Nanobody changes against a DnaA N-terminal domain-containing protein

The target was a DnaA N-terminal domain-containing protein from Bradyrhizobium erythrophlei.

Target sequence, possibly one domain of the protein: MLPTKAQQQAIEAKLNFVLGADTYDRWFLGFACGGLTDDTVEVFVKDGDTAAVVGTEYSWHVAVIVENVLKKPVKRVNVLSKDTSQAR

Starting nanobody, numbered sequentially along the chain: QVQLVESGGGLVQAGDSLRLSCAASGLTSSISQMGWFRQAPGREREFVASINRNGRITYGTDSVKGRFAISRDNAKNTMYLQMNSLKPEDTAVYYCAAGEAIELGISAVYWGQGTQVTVSS

Computed backbone of the complex, before any changes:
Amino acid sequence: MLPTKAQQQAIEAKLNFVLGADTYDRWFLGFACGGLTDDTVEVFVKDGDTAAVVGTEYSWHVAVIVENVLKKPVKRVNVLSKDTSQAR
Amino acid sequence: QVQLVESGGGLVQAGDSLRLSCAASGLTSSISQMGWFRQAPGREREFVASINRNGRITYGTDSVKGRFAISRDNAKNTMYLQMNSLKPEDTAVYYCAAGEAIELGISAVYWGQGTQVTVSS
């Protein structure tokens, strides 16, 4: 399932609040959720270096916030870069 | 498979202390973080505190910081949450959680069943 526009905005606002503006701007600027399937949320970030950091340091925060907003279980987070995932 | 079991909850008076425990089993080397979340009736699940394998600690809101302390006993594969100066607003089900890097770019989150903490005025 895909988040609605309002849900995407809520996820962004909650991440910004929880992480603080400096961290959010560094790692989540341009962030988008792709979809939630089989308890896995896809998450798109700007590039591969960003995807590596988000995947190792912030995926937990993404999972909890997406679950809170979508009211659906999130057991896994798949962090993808827009540069490579868009070309596929 | 990773399993998380919470204990130590109960009914206490405002100002009291409690220590929650989270015993982990089925651990793999890829567990990167453990932590606590809580959920009060009618509210969203709230981040309380976390500790990674290197001992780096993160706390949620300022109202928790300074009153609660997270720690980990690696020999026992057990994480603790020391809760001091408890307030009625701390009443919630407290959940243990763990994060695991399972593949490149993919992380899994595991949850315990929860333990009830009730703080009466």
């Amino acid at each position: 399932m895909l988040p609605t526009k309002a849900q995407q905005q809520a996820i962004e606002a909650k991440l910004n609040f929880v992480l603080g503006a400096d961290t959010y701007d560094r790692w989540f600027l341009g962030f988008a959720c792709g979809g939630l399937t089989d308890d896995t949320v896809e998450v798109f970030v700007k590039d591969g270096d960003t995807a590596a950091v988000v995947g190792t340091e912030y995926s937990w925060h993404v999972a909890v916030i997406v679950e809170n907003v979508l009211k659906k279980p999130v057991k896994r987070v798949n962090v993808l870069s827009k540069d490579t995932s868009q070309a596929r | 498979q990773v399993q998380l079991v919470e204990s130590g909850g109960g009914l206490v008076q405002a100002g009291d202390s409690l220590r929650l425990s989270c015993a982990a089993s089925g651990l793999t080397s890829s567990i990167s973080q453990m932590g606590w979340f809580r959920q009060a009736p009618g509210r969203e699940r709230e981040f309380v505190a976390s500790i990674n394998r290197n001992g780096r600690i993160t706390y949620g809101t300022d109202s928790v910081k300074g009153r609660f302390a997270i720690s980990r006993d690696n020999a026992k594969n057990t994480m603790y949450l020391q809760m001091n100066s408890l307030k009625p607003e701390d009443t919630a089900v407290y959940y243990c959680a763990a994060g695991e890097a399972i593949e490149l770019g993919i992380s899994a989150v595991y949850w315990g069943q929860g333990t009830q903490v009730t703080v009466s005025s």

All structures and outcomes here were computed, and none was confirmed by experiment.

The first variant put glutamate in place of Val109 in the binder's CDR3. The valine lay against the target's Ala63 and shared a backbone hydrogen bond with its Lys75. Incorporating glutamate was predicted to reduce affinity sharply. The model could not place this variant reliably, so its contacts were unknown, but burying a charge against a nonpolar surface was a likely cost.

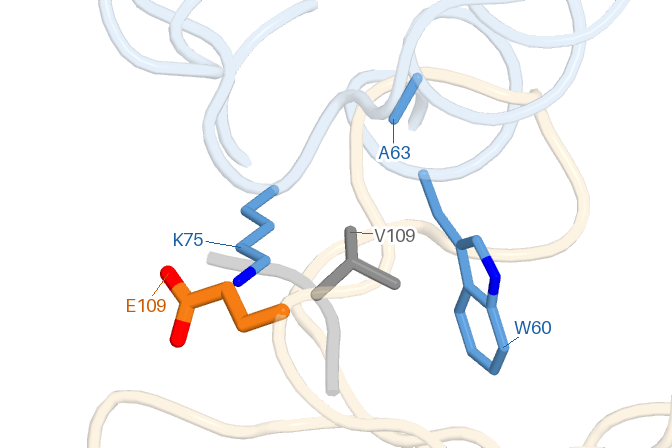
Glutamate in place of Val109, laid onto the starting pose near target Trp60, Ala63 and Lys75, with the old side chain gray, the new one orange and target residues blue. The close-ups each come from a single predicted structure, whose polar contacts are dashed; a bond that most other predictions lack is treated as absent in the text.

Serine went in place of Ile106, a CDR3 residue resting on Asn78 in a target strand. Per the model, the change probably left recognition of the target intact. Serine hydrogen-bonded to Asn78, and the binder's Phe47 picked up contacts with target Val18 and His61. A polar contact apparently served as well as a nonpolar one. The starting design remained the incumbent.

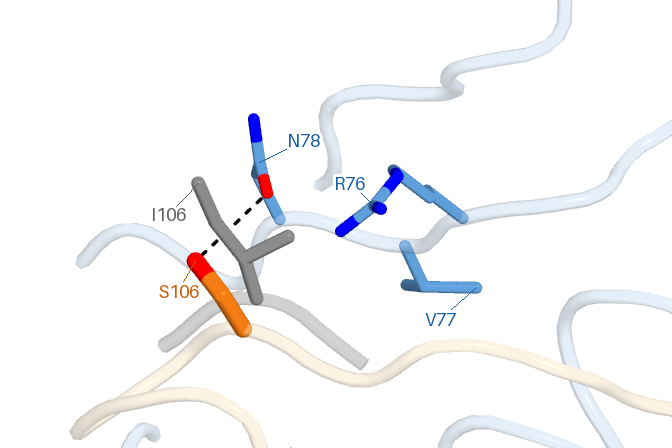
Serine in place of Ile106, with target Arg76, Val77 and Asn78.

Leucine was tried in place of Ile102, which sat in CDR3 against the target's Arg76. In the predicted complex, it left the binder about as sticky as before. Leucine only grazed Arg76, while binder Phe47 again reached target Val18 and His61. Close contact at position 102 seemed dispensable, and the change was not kept.

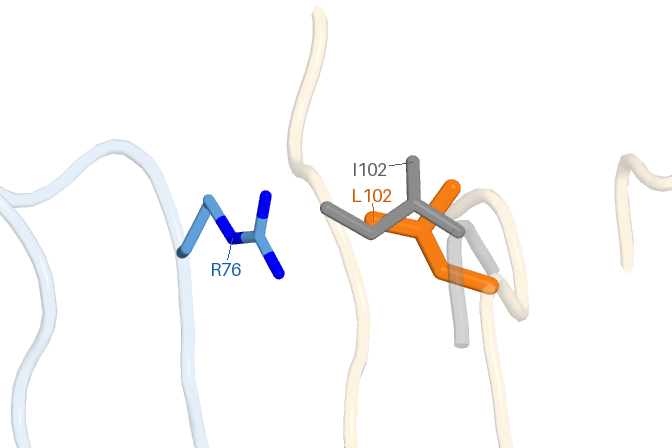
Leucine in place of Ile102, with target Arg76.

Alanine took the place of Gly105, whose backbone hydrogen-bonded from CDR3 to that of target Val79. Incorporating alanine was not expected to alter affinity, and the incumbent stayed. The bond survived, suggesting that the strand pairing could accommodate a methyl group. Elsewhere, binder Phe47 met target Val18, and binder Glu44 lost its salt bridge to target Lys71.

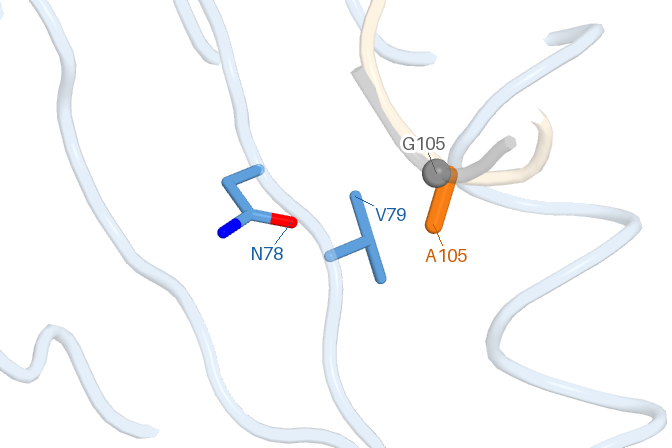
Alanine in place of Gly105, with target Asn78 and Val79.

In CDR2, arginine went in place of Thr58, which had no consistent contact with the target. Per the model, arginine probably enhanced recognition, and this variant became the incumbent. The new side chain formed a salt bridge with target Glu57 and both hydrogen-bonded to and lay against the target's Tyr58. Its length and positive charge likely let it reach an acidic spot on the helix that threonine could not. Binder Phe47 gained contact with target His61, while the bridge from binder Glu44 to target Lys71 disappeared.

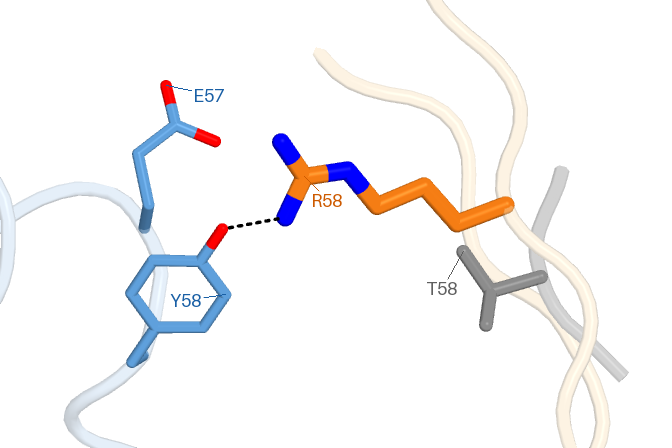
Arginine in place of binder Thr58, with target Glu57 and Tyr58.

Isoleucine was then put in place of Val109, which in the incumbent touched target Trp60 and kept its backbone bond to Lys75. The modelled binder came out far stickier toward the target, and the change was carried forward with Arg58. Isoleucine held that bond and contacted both Trp60 and Ala63. Its extra carbon probably filled the nonpolar space better while preserving the branching near the backbone that suits a strand. Binder Glu44 also gained a hydrogen bond to target Asn68, and binder Phe47 settled against Trp60.

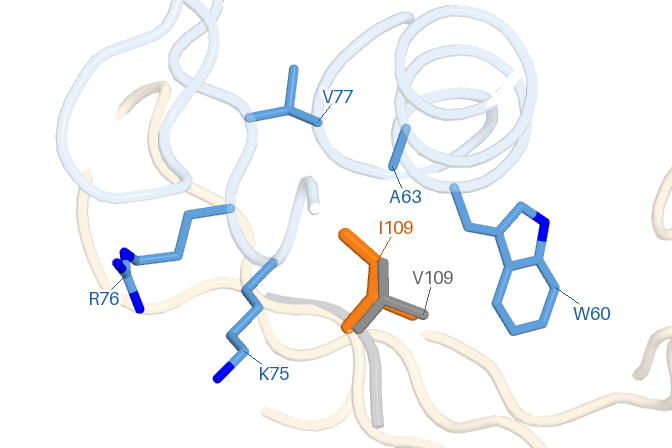
Isoleucine in place of Val109, with target Trp60, Ala63, Lys75, Arg76 and Val77.

Another variant had glutamate in place of Ile106, which still rested on target Asn78. Incorporating it made no clear difference to predicted affinity, and it was set aside. Glutamate merely brushed target Arg76, Val77 and Asn78, forming no salt bridge with the arginine. As with serine, the result suggested that little depended on this side chain.

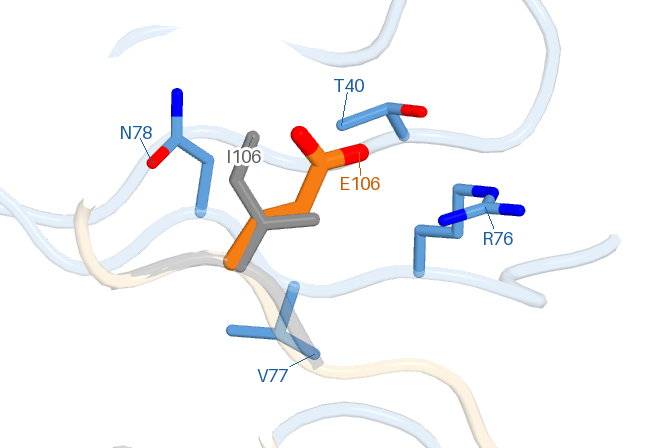
Glutamate in place of Ile106, with target Thr40, Arg76, Val77 and Asn78.

Phenylalanine went in place of Gly99, a CDR3 residue in only faint contact with target Trp60. Per the model, it probably impaired recognition severely. The ring lay against Thr56, Ser59 and Trp60 of the target helix, so added contact did not mean a better fit. It may have crowded the helix, or the loop may have needed a backbone shape that glycine adopts more easily.

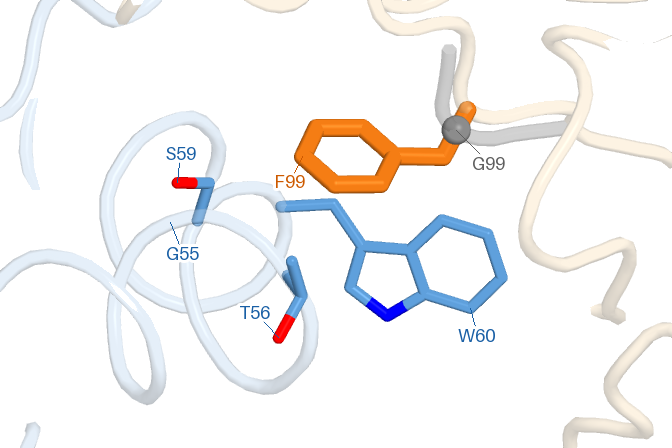
Phenylalanine in place of Gly99, with target Gly55, Thr56, Ser59 and Trp60.

Asparagine was tried in place of Gly35 in CDR1, another glycine that just skimmed target Trp60. In the prediction, this rendered the binder much less sticky. Asparagine pressed against Trp60, and binder Ile109 gained contact with target Lys75. The glycine probably left room for the tryptophan ring, and a polar amide was a poor occupant of that space.

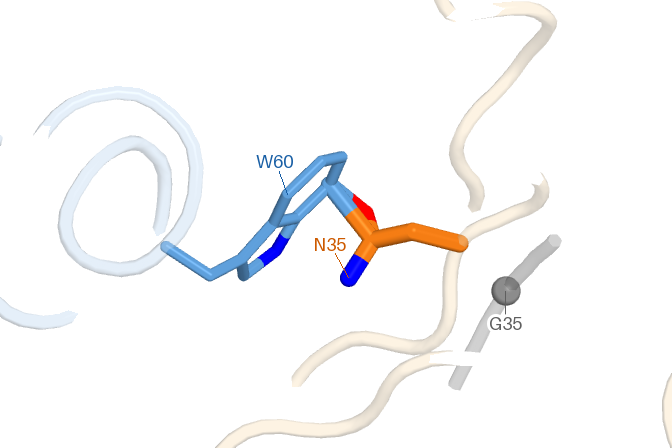
Asparagine in place of Gly35, with target Trp60.

Tyrosine took the place of Ser50, which sat in CDR2 against target Trp60. Incorporating tyrosine was predicted to reduce affinity greatly. It contacted Trp60 and His61, but binder Phe47 traded His61 for target Val18, binder Glu44 no longer lay against target Asn68, and binder Arg56 lost a salt bridge to target Glu57. A hydrogen bond gained between binder Ser107 and target Ser59 did not compensate. The large ring seemed to have displaced its neighbours' contacts.

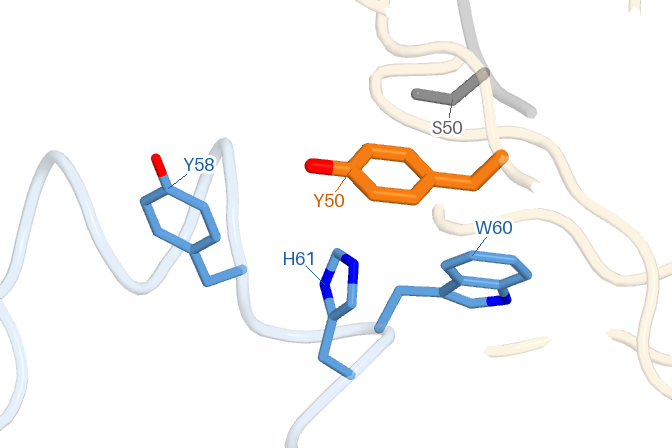
Tyrosine in place of Ser50, with target Tyr58, Trp60 and His61.

Tyrosine also went in place of Ser32, a CDR1 residue hydrogen-bonded to the backbone of target Thr56. Per the model, recognition probably stayed much the same. Tyrosine bonded instead to the backbone of target Gly55 and leaned on Thr56. This looked like an even exchange, and the incumbent kept its serine.

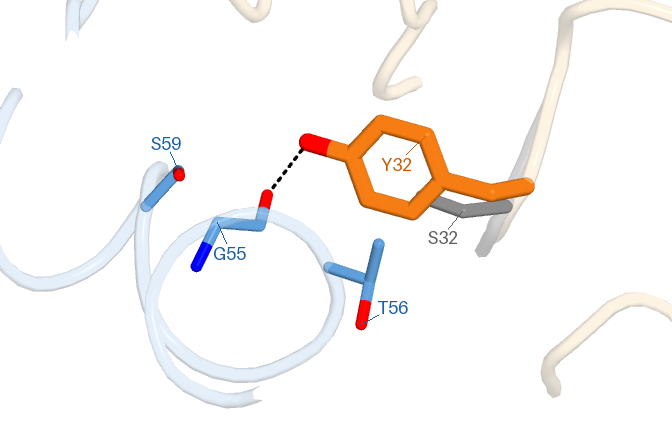
Tyrosine in place of Ser32, with target Gly55, Thr56 and Ser59.

Phenylalanine was put in place of Ala98, which made only glancing contact with target Trp60 from CDR3. The resulting binder was computed to be less sticky toward the target. Phenylalanine came no more firmly into contact with Trp60, so the contacts did not explain the loss. Its bulk may have disturbed the base of the loop.

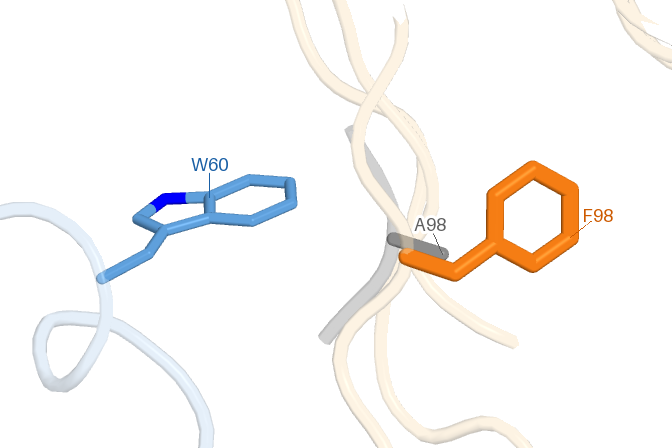
Phenylalanine in place of Ala98, with target Trp60.

Tryptophan went in place of Ser107 in CDR3. The serine hydrogen-bonded to the backbone of target Gly55, and its own backbone paired with that of Val77. Incorporating tryptophan was predicted to boost affinity, and it joined Arg58 and Ile109 in the new incumbent. The backbone pairing held, while the ring covered target Gly55, Thr56, Ser59 and Val79. The small helix residues probably left a shelf beside the strand where a broad ring was worth more than the lost hydrogen bond. Binder Ile106 gained contact with target Arg76, and Ile109 exchanged target Ala63 for Ser59.

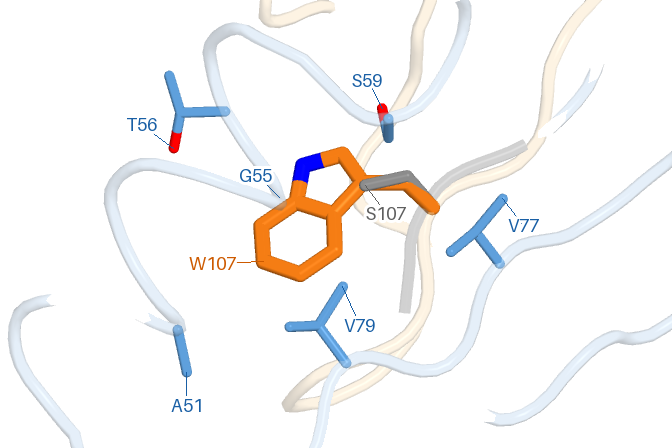
Tryptophan in place of Ser107, with target Ala51, Gly55, Thr56, Ser59, Val77 and Val79.

Lysine was tried in place of the binder's Arg56, a CDR2 residue salt-bridged to target Glu57. Per the model, lysine probably left recognition intact, and the incumbent was unchanged. The lysine made no lasting contact with the target. The lost bridge apparently mattered little, perhaps because binder Arg58 also paired with Glu57.

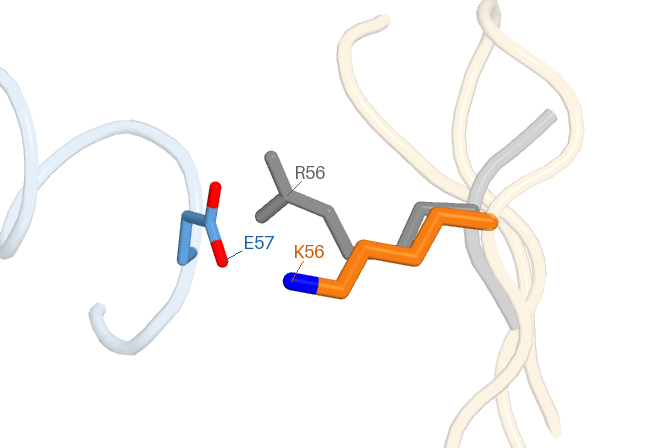
Lysine in place of binder Arg56, with target Glu57.

Tyrosine then took the place of the binder's Arg58, which formed its own salt bridge with target Glu57. This made the modelled binder far less sticky. Tyrosine lay against Glu57 but could not pair with its charge, which suggested that the charge had been central to arginine's contribution.

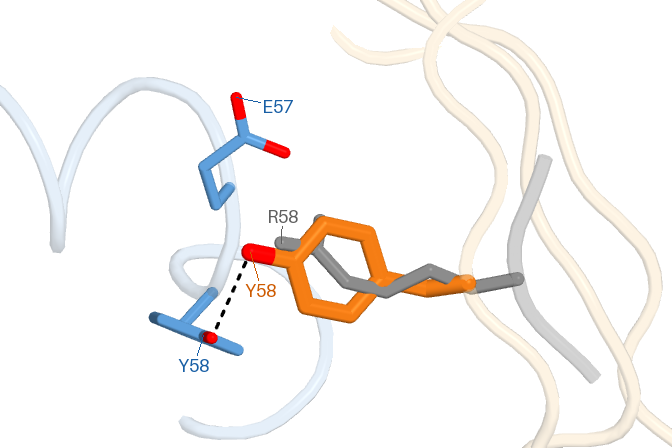
Tyrosine in place of binder Arg58, with target Glu57 and Tyr58.

Leucine went in place of Ile106, which by then touched both target Arg76 and Asn78. Incorporating leucine was expected to leave affinity about level, and it was not adopted. Only the Asn78 contact remained. With serine, glutamate and leucine all tolerated, this position appeared to have little chemical preference.

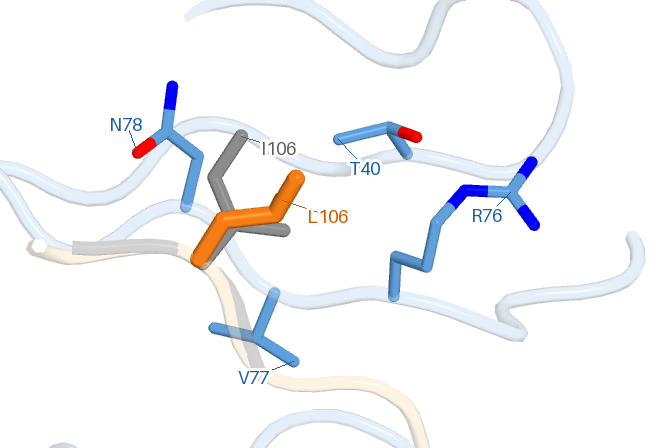
Leucine in place of Ile106, with target Thr40, Arg76, Val77 and Asn78.

Phenylalanine was put in place of the binder's Arg58, the salt-bridge partner of target Glu57. Per the model, it probably impaired recognition badly. The ring hardly reached Glu57. Binder Glu44 also lost its hydrogen bond to target Asn68, Phe47 its contact with target Trp60, and Ile109 its contact with target Ser59. As with tyrosine, a neutral ring seemed unable to replace the charge pair, which may have helped to seat the wider interface.

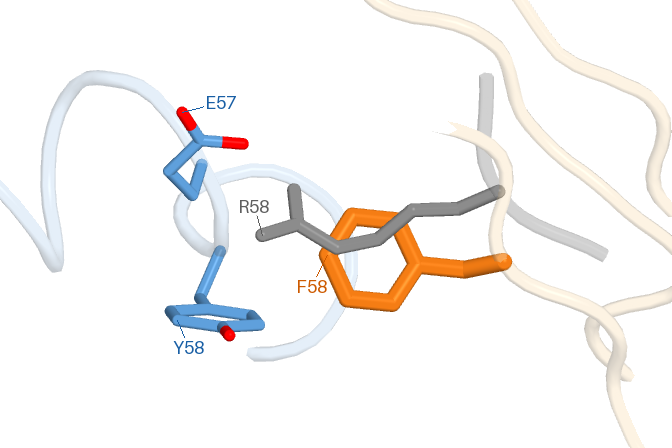
Phenylalanine in place of binder Arg58, with target Glu57 and Tyr58.

Tyrosine was tried again in place of Ser32, which in the Trp107 incumbent only brushed target Thr56. The predicted binder was no more or less sticky, so serine stayed. This time tyrosine found no stable partner on the target, consistent with a position at the margin of the interface.

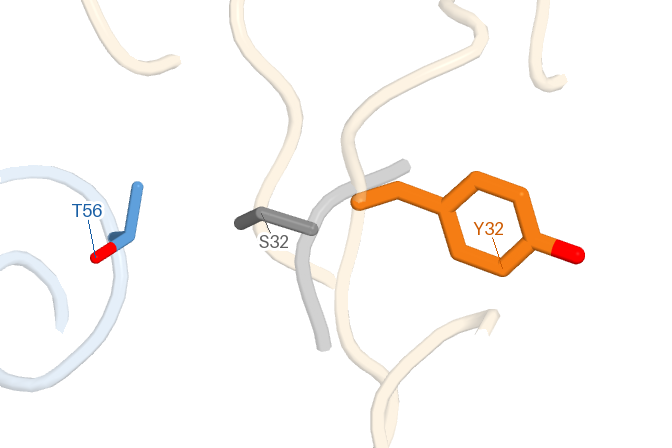
Tyrosine in place of Ser32, with target Thr56.

Methionine went in place of Ile109, which lay against target Ser59 and Trp60 and shared a backbone bond with Lys75. Incorporating methionine was predicted to reduce affinity steeply. It retained all those contacts and added side-chain contact with Lys75, so the contacts alone did not account for the drop. A flexible, unbranched chain may have supported the strand and filled the space less well than isoleucine.

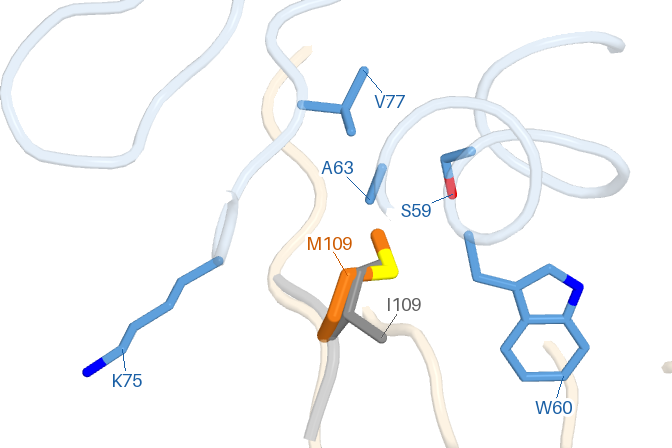
Methionine in place of Ile109, with target Ser59, Trp60, Ala63, Lys75 and Val77.

The best design overall carried arginine in place of Thr58, tryptophan in place of Ser107 and isoleucine in place of Val109. It was predicted to bind far better than the starting nanobody, with a confidently modelled interface.

Final sequence: QVQLVESGGGLVQAGDSLRLSCAASGLTSSISQMGWFRQAPGREREFVASINRNGRIRYGTDSVKGRFAISRDNAKNTMYLQMNSLKPEDTAVYYCAAGEAIELGIWAIYWGQGTQVTVSS

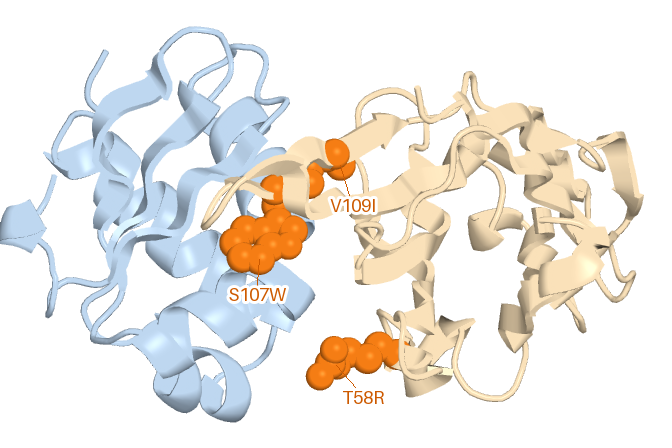
The whole final complex, with the target pale blue, the binder pale orange and the side chains that differ from the start as orange spheres.

The predictions favored a binder that enclosed Trp60 on the target helix and paired CDR3 with the neighbouring strand. Binder Gln33, Phe37, Phe47, Ser50, Ala97 and Ile109 surrounded Trp60, while Phe37 and Trp111 covered target Val64. The backbones of binder positions 105, 107 and 109 bonded to target Val79, Val77 and Lys75, respectively. The preferred side chains were a branched, nonpolar isoleucine at 109, a broad tryptophan at 107 between helix and strand, and a positively charged arginine at 58 facing target Glu57. Binder positions 32, 56, 102, 105 and 106 tolerated the changes tried without gaining from them.

The predictions disfavored glutamate or methionine at binder position 109 and neutral aromatic rings at 58. They also argued against enlarging the small binder residues near Trp60, namely Gly35, Ser50, Ala98 and Gly99, even where a larger side chain touched more of the target.